A lone tryptophan sits in the binding site on chemotaxis protein CheY from Microbacterium, among leucines and valines that form a nonpolar patch. Elsewhere the site is rich in arginine, so a binder meets both oily and charged surfaces.

The target's sequence is: MTLPAEVEVRWRRVPEGTARRAVSRALLAELLPGASFAARCARCGGDHGRLRVSGADAAVSVSYAEGWALVVAASGASRVGLDAVPVAVTGLERVLPGADARSWARVEAVLKADGRGLTVDPARVRFAADPAGADWSARVGDGPALTGWDVPGPPGIVVAVALPTRG

The starting design is a minibinder of 76 residues: MTREEAEEYVRNLVFFKFQAGPEQIDAIFADLPDVDPDPVDDDPLANLDDLNPSDPEDLKVIRAQFRWLLDQARRR

Every structure and binding outcome here is a computed prediction, with no measurement behind it. Each mutant is made from the best design so far, called the template, and compared with it. Edits always name binder residues, and the partners those residues touch belong to the target.

The first mutant combines D42G and N47V in helix 3. The binder's Asp42 grazes target Arg50, while Asn47 rests against His48 and Gly49 and hydrogen-bonds to the Gly49 backbone. As a result of these edits, predicted affinity holds, and the starting design remains the template. Gly42 still grazes Arg50, and Val47 keeps only faint contacts. A new backbone hydrogen bond from binder Asp41 to Arg50 and a salt bridge from binder Asp38 to Arg43 may offset the loss.

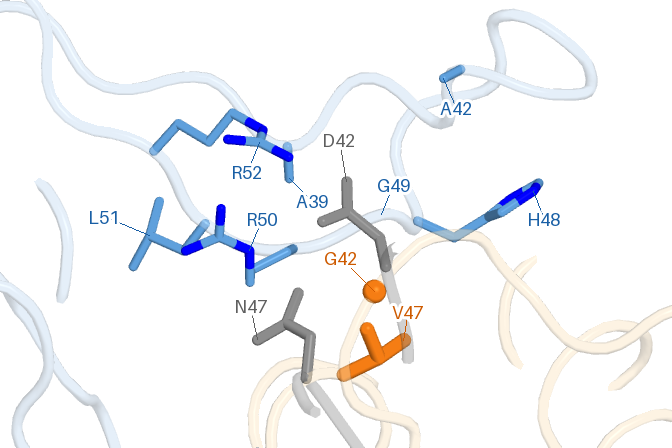
N47V and D42G near target His48, Gly49 and Arg50, with old side chains gray, new ones orange and target residues blue. Dashes in these pictures mark polar contacts in a single prediction; the text counts only contacts that most of the models share.

F16R and D50N alter separate patches. In helix 1, Phe16 lies against the target's Val89, Gly91, Leu92, Val95 and Trp104. In helix 3, Asp50 forms salt bridges with Arg21 and Arg25 and a hydrogen bond with Tyr64. Against the target, the pair makes for a worse predicted binder, with no reliable bound arrangement. Putting a charge in an oily patch and removing one beside arginines could each be responsible.

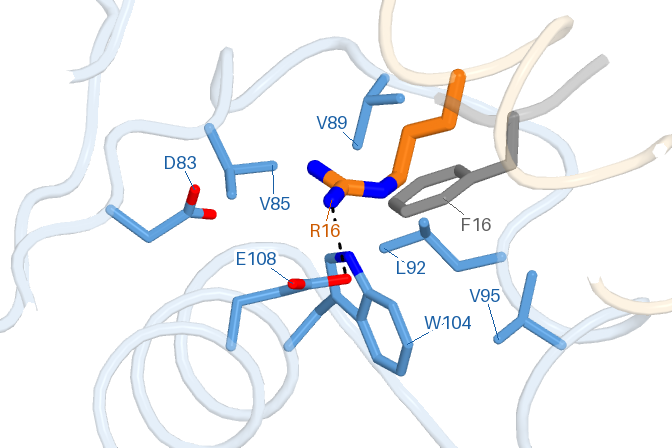
F16R beside target Val89, Leu92, Val95 and Trp104.

V40D changes a loop valine that contacts target Ala42, and A46S a helix 3 alanine that contacts Arg50. This mutant's modelled grip is no tighter or looser than before. Asp40 finds no lasting partner and Ser46 only brushes Lys112, which suggests that the original contacts contribute little.

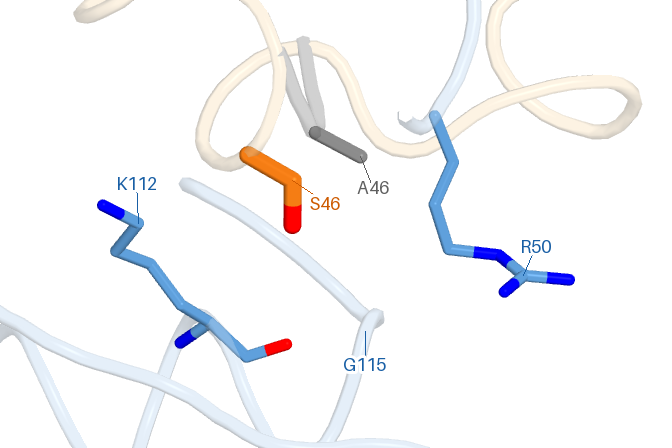
A46S with target Arg50, Lys112 and Gly115.

K17N replaces a helix 1 lysine paired with target Glu108, and D50W the aspartate paired with Arg21 and Arg25. Introducing them lowers predicted affinity. The binder can no longer be placed with confidence. Neither new residue can form the old salt bridges, and tryptophan may be too bulky, but the effects cannot be separated.

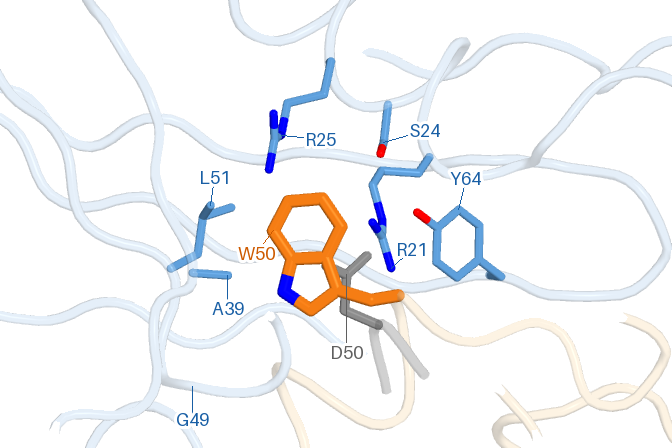
D50W among target Arg21, Arg25 and Tyr64.

D41E, L45F and Q65K come together. The binder's loop residue Asp41 skims target Ala42, Leu45 in helix 3 leans on Leu118 and Thr119, and Gln65 in helix 4 just reaches His48. With these edits, computed affinity stays about level. Phe45 keeps the leucine's partners, so either nonpolar side chain seems to fit. Glu41 now meets Gly49 and Lys65 settles against His48, perhaps balancing hydrogen bonds lost at target Thr90 and Arg43.

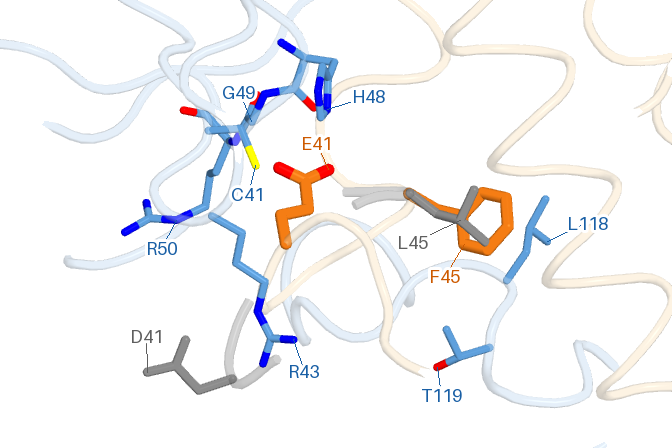
D41E and L45F near target Gly49, Leu118 and Thr119, with the old binder overlaid on the new pose.

Next are N12D, P44D and D49I. The binder's Asn12 touches target Arg94, and Pro44 grazes Arg43. Its Asp49 forms a salt bridge with Lys112, close to the target's acidic Asp83 and Glu108. The combination is expected to make a worse binder, and no dependable pose emerges. Losing the lysine's partner may cost more than relief from nearby acids returns, though the added aspartates could also matter.

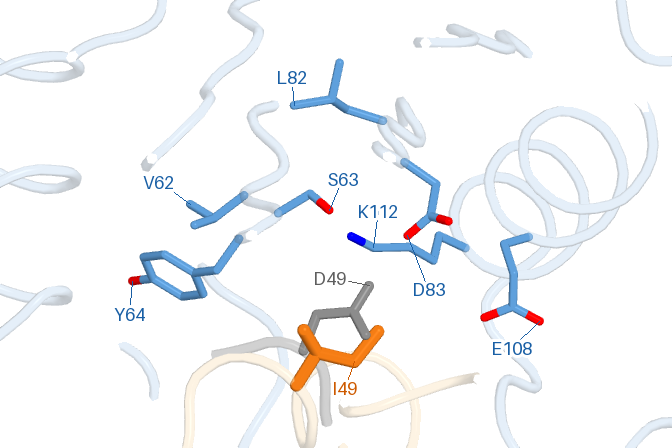
D49I beside target Asp83, Glu108 and Lys112.

D38H and L48V replace residues in faint contact with target Arg43 and Leu118 respectively, while V61A trims a helix 4 valine lying against His48. The mutant's predicted grip is much as before. His38 nestles against Cys41, Arg43 and His48, Val48 has no stable contact, and Ala61 still reaches His48. These binder positions appear to tolerate some change.

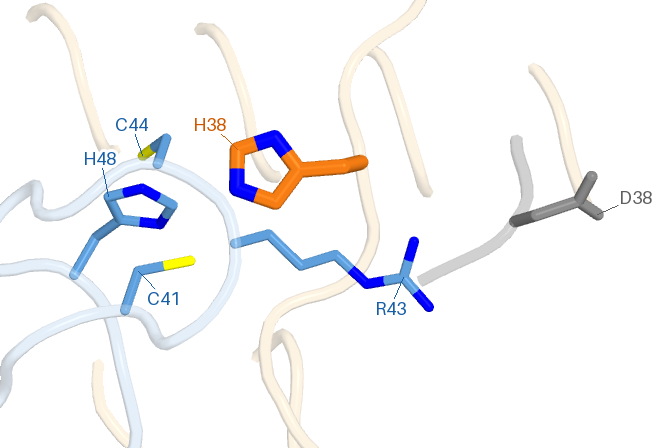
D38H with target Cys41, Arg43 and His48, the old binder superimposed on the new pose.

F15H changes a helix 1 ring resting on target Gly91, and A46L enlarges the alanine beside Arg50. Against the target, they make for an essentially unchanged binder in the prediction. The pose shifts, leaving His15 just touching Thr90 and Leu46 just touching Gly117. New packing of binder Tyr9 on Val95 and binder Leu13 on Trp104 may compensate.

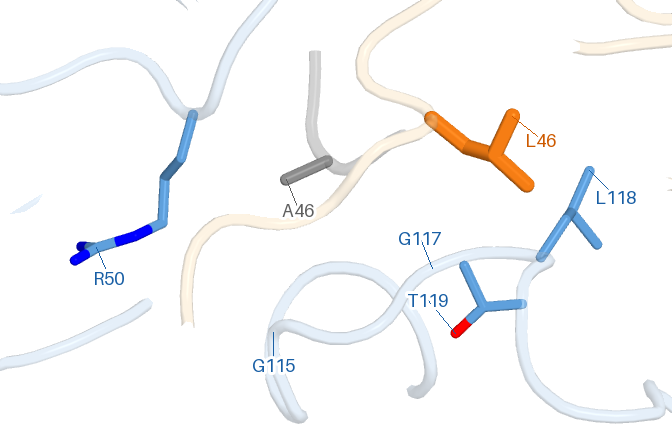
A46L near target Arg50, Gly115 and Gly117.

P44N in helix 3 and W68R in helix 4 both replace residues that only brush target Arg43. This mutant's modelled grip is tighter, and it becomes the template. Asn44 lies against His48, Arg68 has no consistent partner, and binder Asp43 gains a salt bridge with Arg52. Removing a rigid proline may let this stretch settle closer, although neither edit is tested alone.

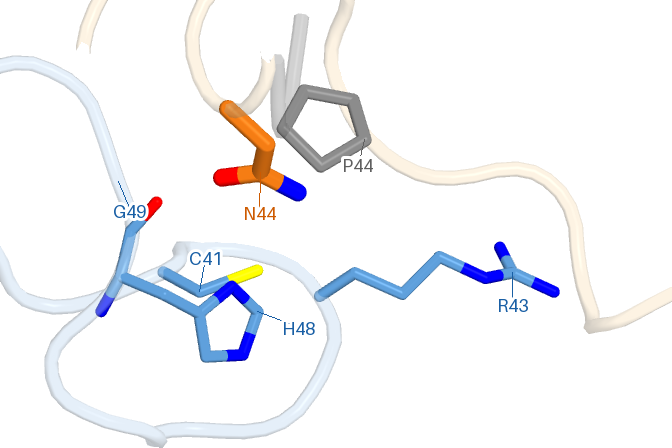
P44N beside target Cys41, Arg43 and His48.

A46S and D49L are made on this template, where Ala46 contacts target Gly115 and Asp49 pairs with Lys112 while its backbone bonds to Arg20. Introducing them reduces predicted affinity and leaves the binder's placement uncertain. Since A46S is tolerated in an earlier mutant, the likelier cause is an oily leucine in charged surroundings.

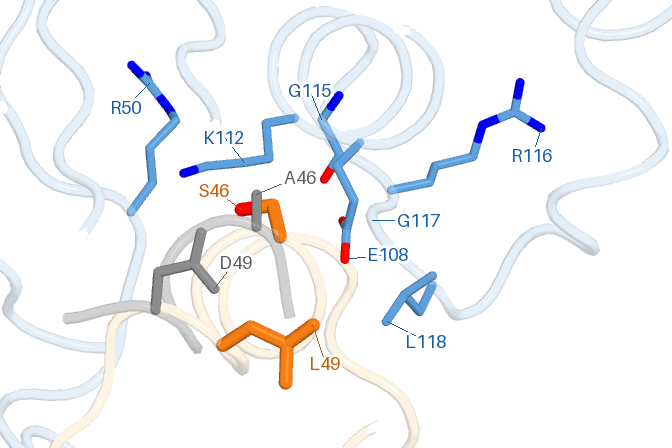
D49L and A46S near target Glu108, Lys112 and Gly115, with the mutant overlaid on the earlier pose.

F16Q, N44D and L45F follow. Phe16 covers the target's Val89, Gly91, Leu92 and Val95, while binder Asn44 touches His48 and binder Leu45 touches Thr119. As a result of the edits, predicted affinity increases, and all three are carried forward. Gln16 keeps contact with Leu92 and Val95 and adds a hydrogen bond to the Thr90 backbone. Asp44 only skims Cys41 and His48, and Phe45 stays on Thr119. The new bond may help, but the gain belongs to the set.

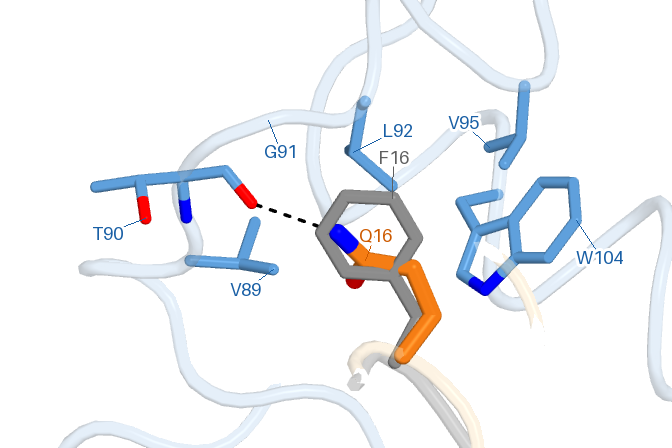
F16Q among target Thr90, Leu92 and Val95.

N47S shortens an asparagine now in light contact with target Ala39, His48, Gly49 and Leu51. R76E reverses the charge of the binder's terminal residue, which lies against Asp121. Together they make for a far worse predicted binder. Ser47 only grazes Lys112, Glu76 loses contact, and binder Gln16 gives up its bond to Thr90. Repulsion between Glu76 and target Asp121 plausibly contributes.

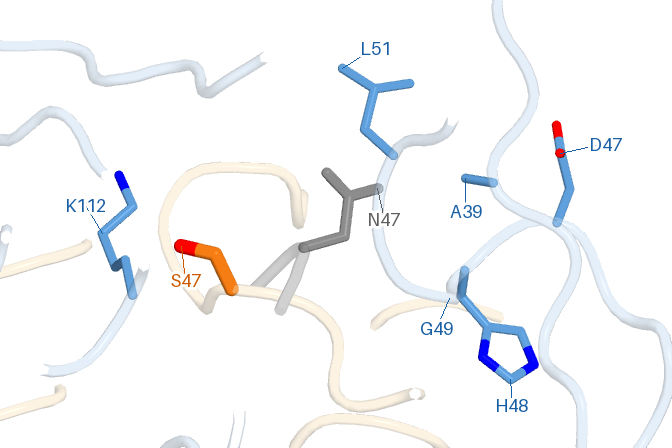
N47S with target His48, Gly49 and Lys112.

Y9K replaces a helix 1 tyrosine resting on target Val95, and N47H changes the same lightly engaged asparagine. The mutant's computed grip is far looser. His47 packs against the target's Asp47, His48 and Gly49 and bonds to the Asp47 backbone, but Lys9 has no lasting partner and binder Arg76 leaves Asp121. Because the histidine gains contacts, losing the tyrosine ring is the more obvious suspect.

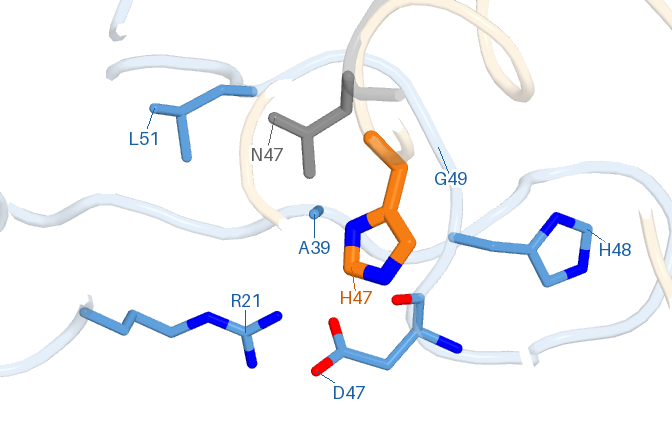
N47H beside target Asp47, His48 and Gly49.

F15E and Q16G alter neighbors in helix 1. Phe15 brushes target Thr90, while Gln16 bonds to that residue's backbone and touches Leu92 and Val95. Introducing the pair sharply decreases predicted affinity. Neither new residue keeps a stable contact, and a fresh salt bridge from binder Asp44 to Arg43 does not rescue the design. This turn of helix probably has too little left to cover the nonpolar patch.

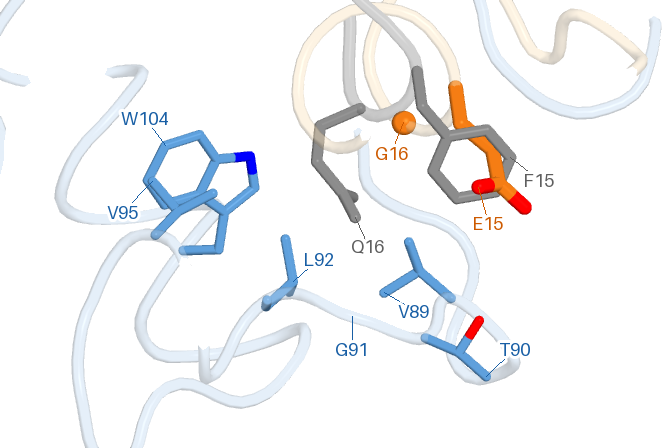
Q16G and F15E near target Thr90, Leu92 and Val95.

Q16G is next paired with D44N, removing the same glutamine contacts and neutralizing an aspartate that skims target Cys41 and His48. With these edits, modelled affinity rises, giving a new template. The Gly16 backbone hydrogen-bonds to Trp104, while Asn44 makes only light contacts. Binder Asn12 gains a bond to the Arg94 backbone, and binder Leu13 trades Val95 for Pro122. Glycine may let helix 1 sit closer, and the contrast with the previous mutant suggests that this depends on keeping Phe15.

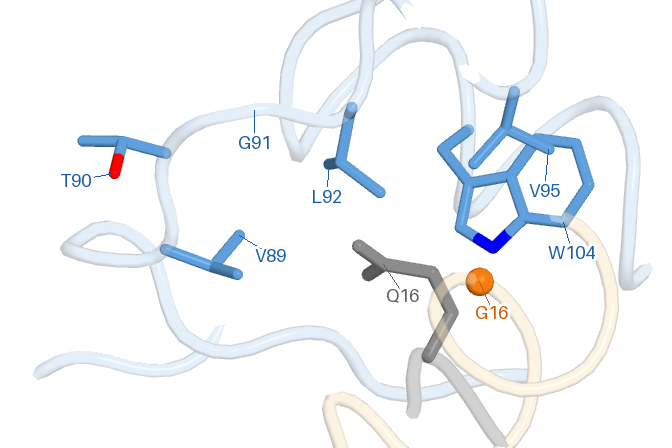
Q16G with target Leu92, Val95 and Trp104.

L13K changes the leucine lying against target Leu118 and Pro122, and D49S the aspartate paired with Lys112. Against the target, these make for a much worse binder in the computation, with no trustworthy pose. A charge among nonpolar partners and a missing salt bridge are both credible causes.

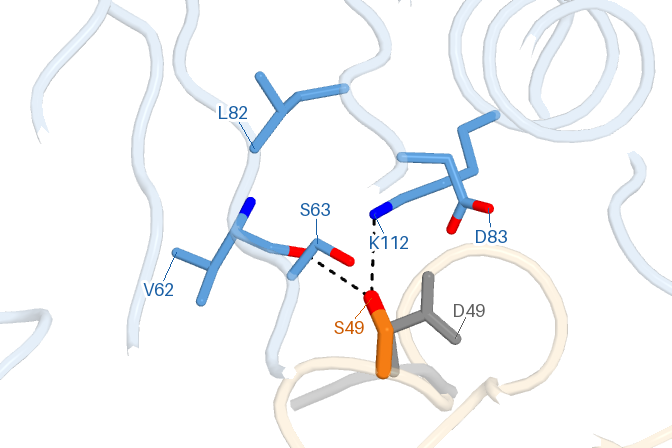
D49S beside target Val62, Asp83 and Lys112.

F15T replaces a ring that now spans the target's Val89, Gly91, Leu92 and Arg94, and V40H a loop valine with no regular partner. This mutant's predicted grip is much looser. His40 gains contacts with Cys41, Arg43 and Cys44, but Thr15 loses touch with the target, and binder Asn12 loses its bond to Arg94. With glycine next door, the ring seems to have become an anchor for helix 1.

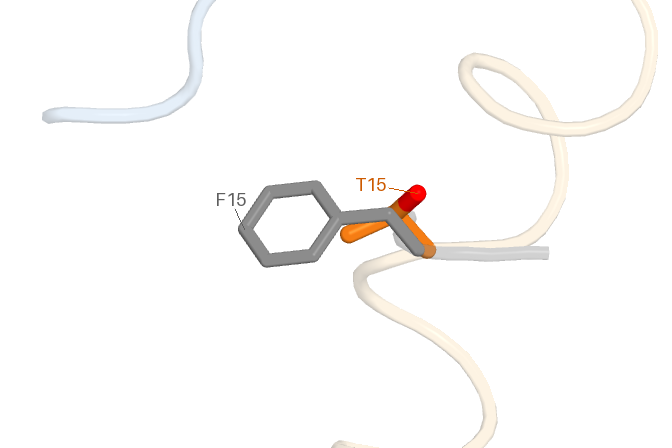
F15T, with the old binder overlaid on the new pose and no target residue near enough to draw.

P33E alone changes a loop proline that has no stable contact with the target. Introducing it increases predicted affinity, and the edit is kept. Glu33 has no stable contact either. Elsewhere, binder Asn44 settles on His48 and binder Ala46 on Gly115, while some other helix 3 contacts lapse. The contacts do not explain the gain, though a freer loop or long-range attraction to the target's arginines might.

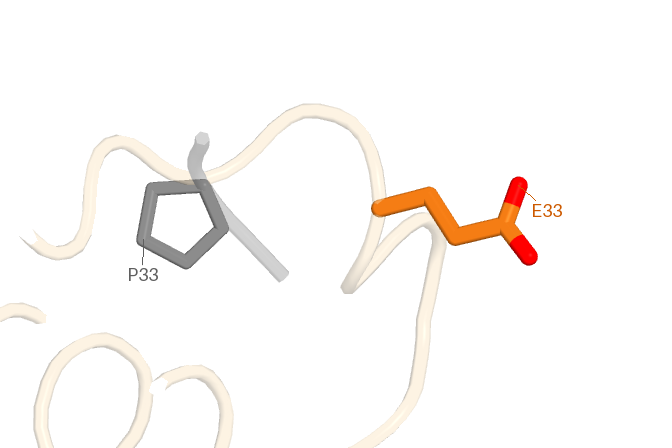
P33E, with the old binder superimposed on the new pose and no target residue within drawing range.

This mutant is the best design overall and is predicted to bind far better than the start, from which it differs by F16G, P33E, P44N, L45F and W68R.

Its sequence is: MTREEAEEYVRNLVFGKFQAGPEQIDAIFADLEDVDPDPVDDDNFANLDDLNPSDPEDLKVIRAQFRRLLDQARRR

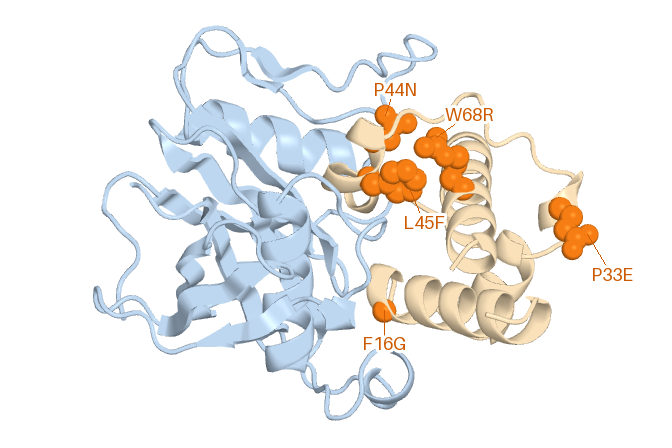
The whole final complex, with the target pale blue, the binder pale orange and side chains that differ from the start as orange spheres.

The predictions favor a binder with acidic side chains at positions 49 and 50. Asp49 pairs with target Lys112, and Asp50 engages Arg21, Arg25 and Tyr64. Every mutant that replaces either loses a dependable pose, although each carries other edits too. Binder Asp43 adds a salt bridge to Arg52, while Phe45 and Leu69 offer nonpolar surface around target Leu118 and Thr119.

In helix 1, the predictions favor Phe15 over the target's Val89 and Leu92, Gly16 with its backbone bonded to Trp104, Leu13 against Leu118 and Pro122, and Lys17 paired with Glu108. Positions 15 and 16 are best chosen together: histidine at 15 is tolerated beside Phe16, whereas glutamate or threonine beside Gly16 accompanies a large predicted loss. Away from the interface, glutamate is preferred to proline at 33, and binder positions 38, 41 and 42 appear permissive. The changes to avoid, judging from combined edits, are positive charges at binder positions 9, 13 or 16, an acid at 76, loss of the ring at 15 when 16 is glycine, and above all removal of the negative charge at 49 or 50.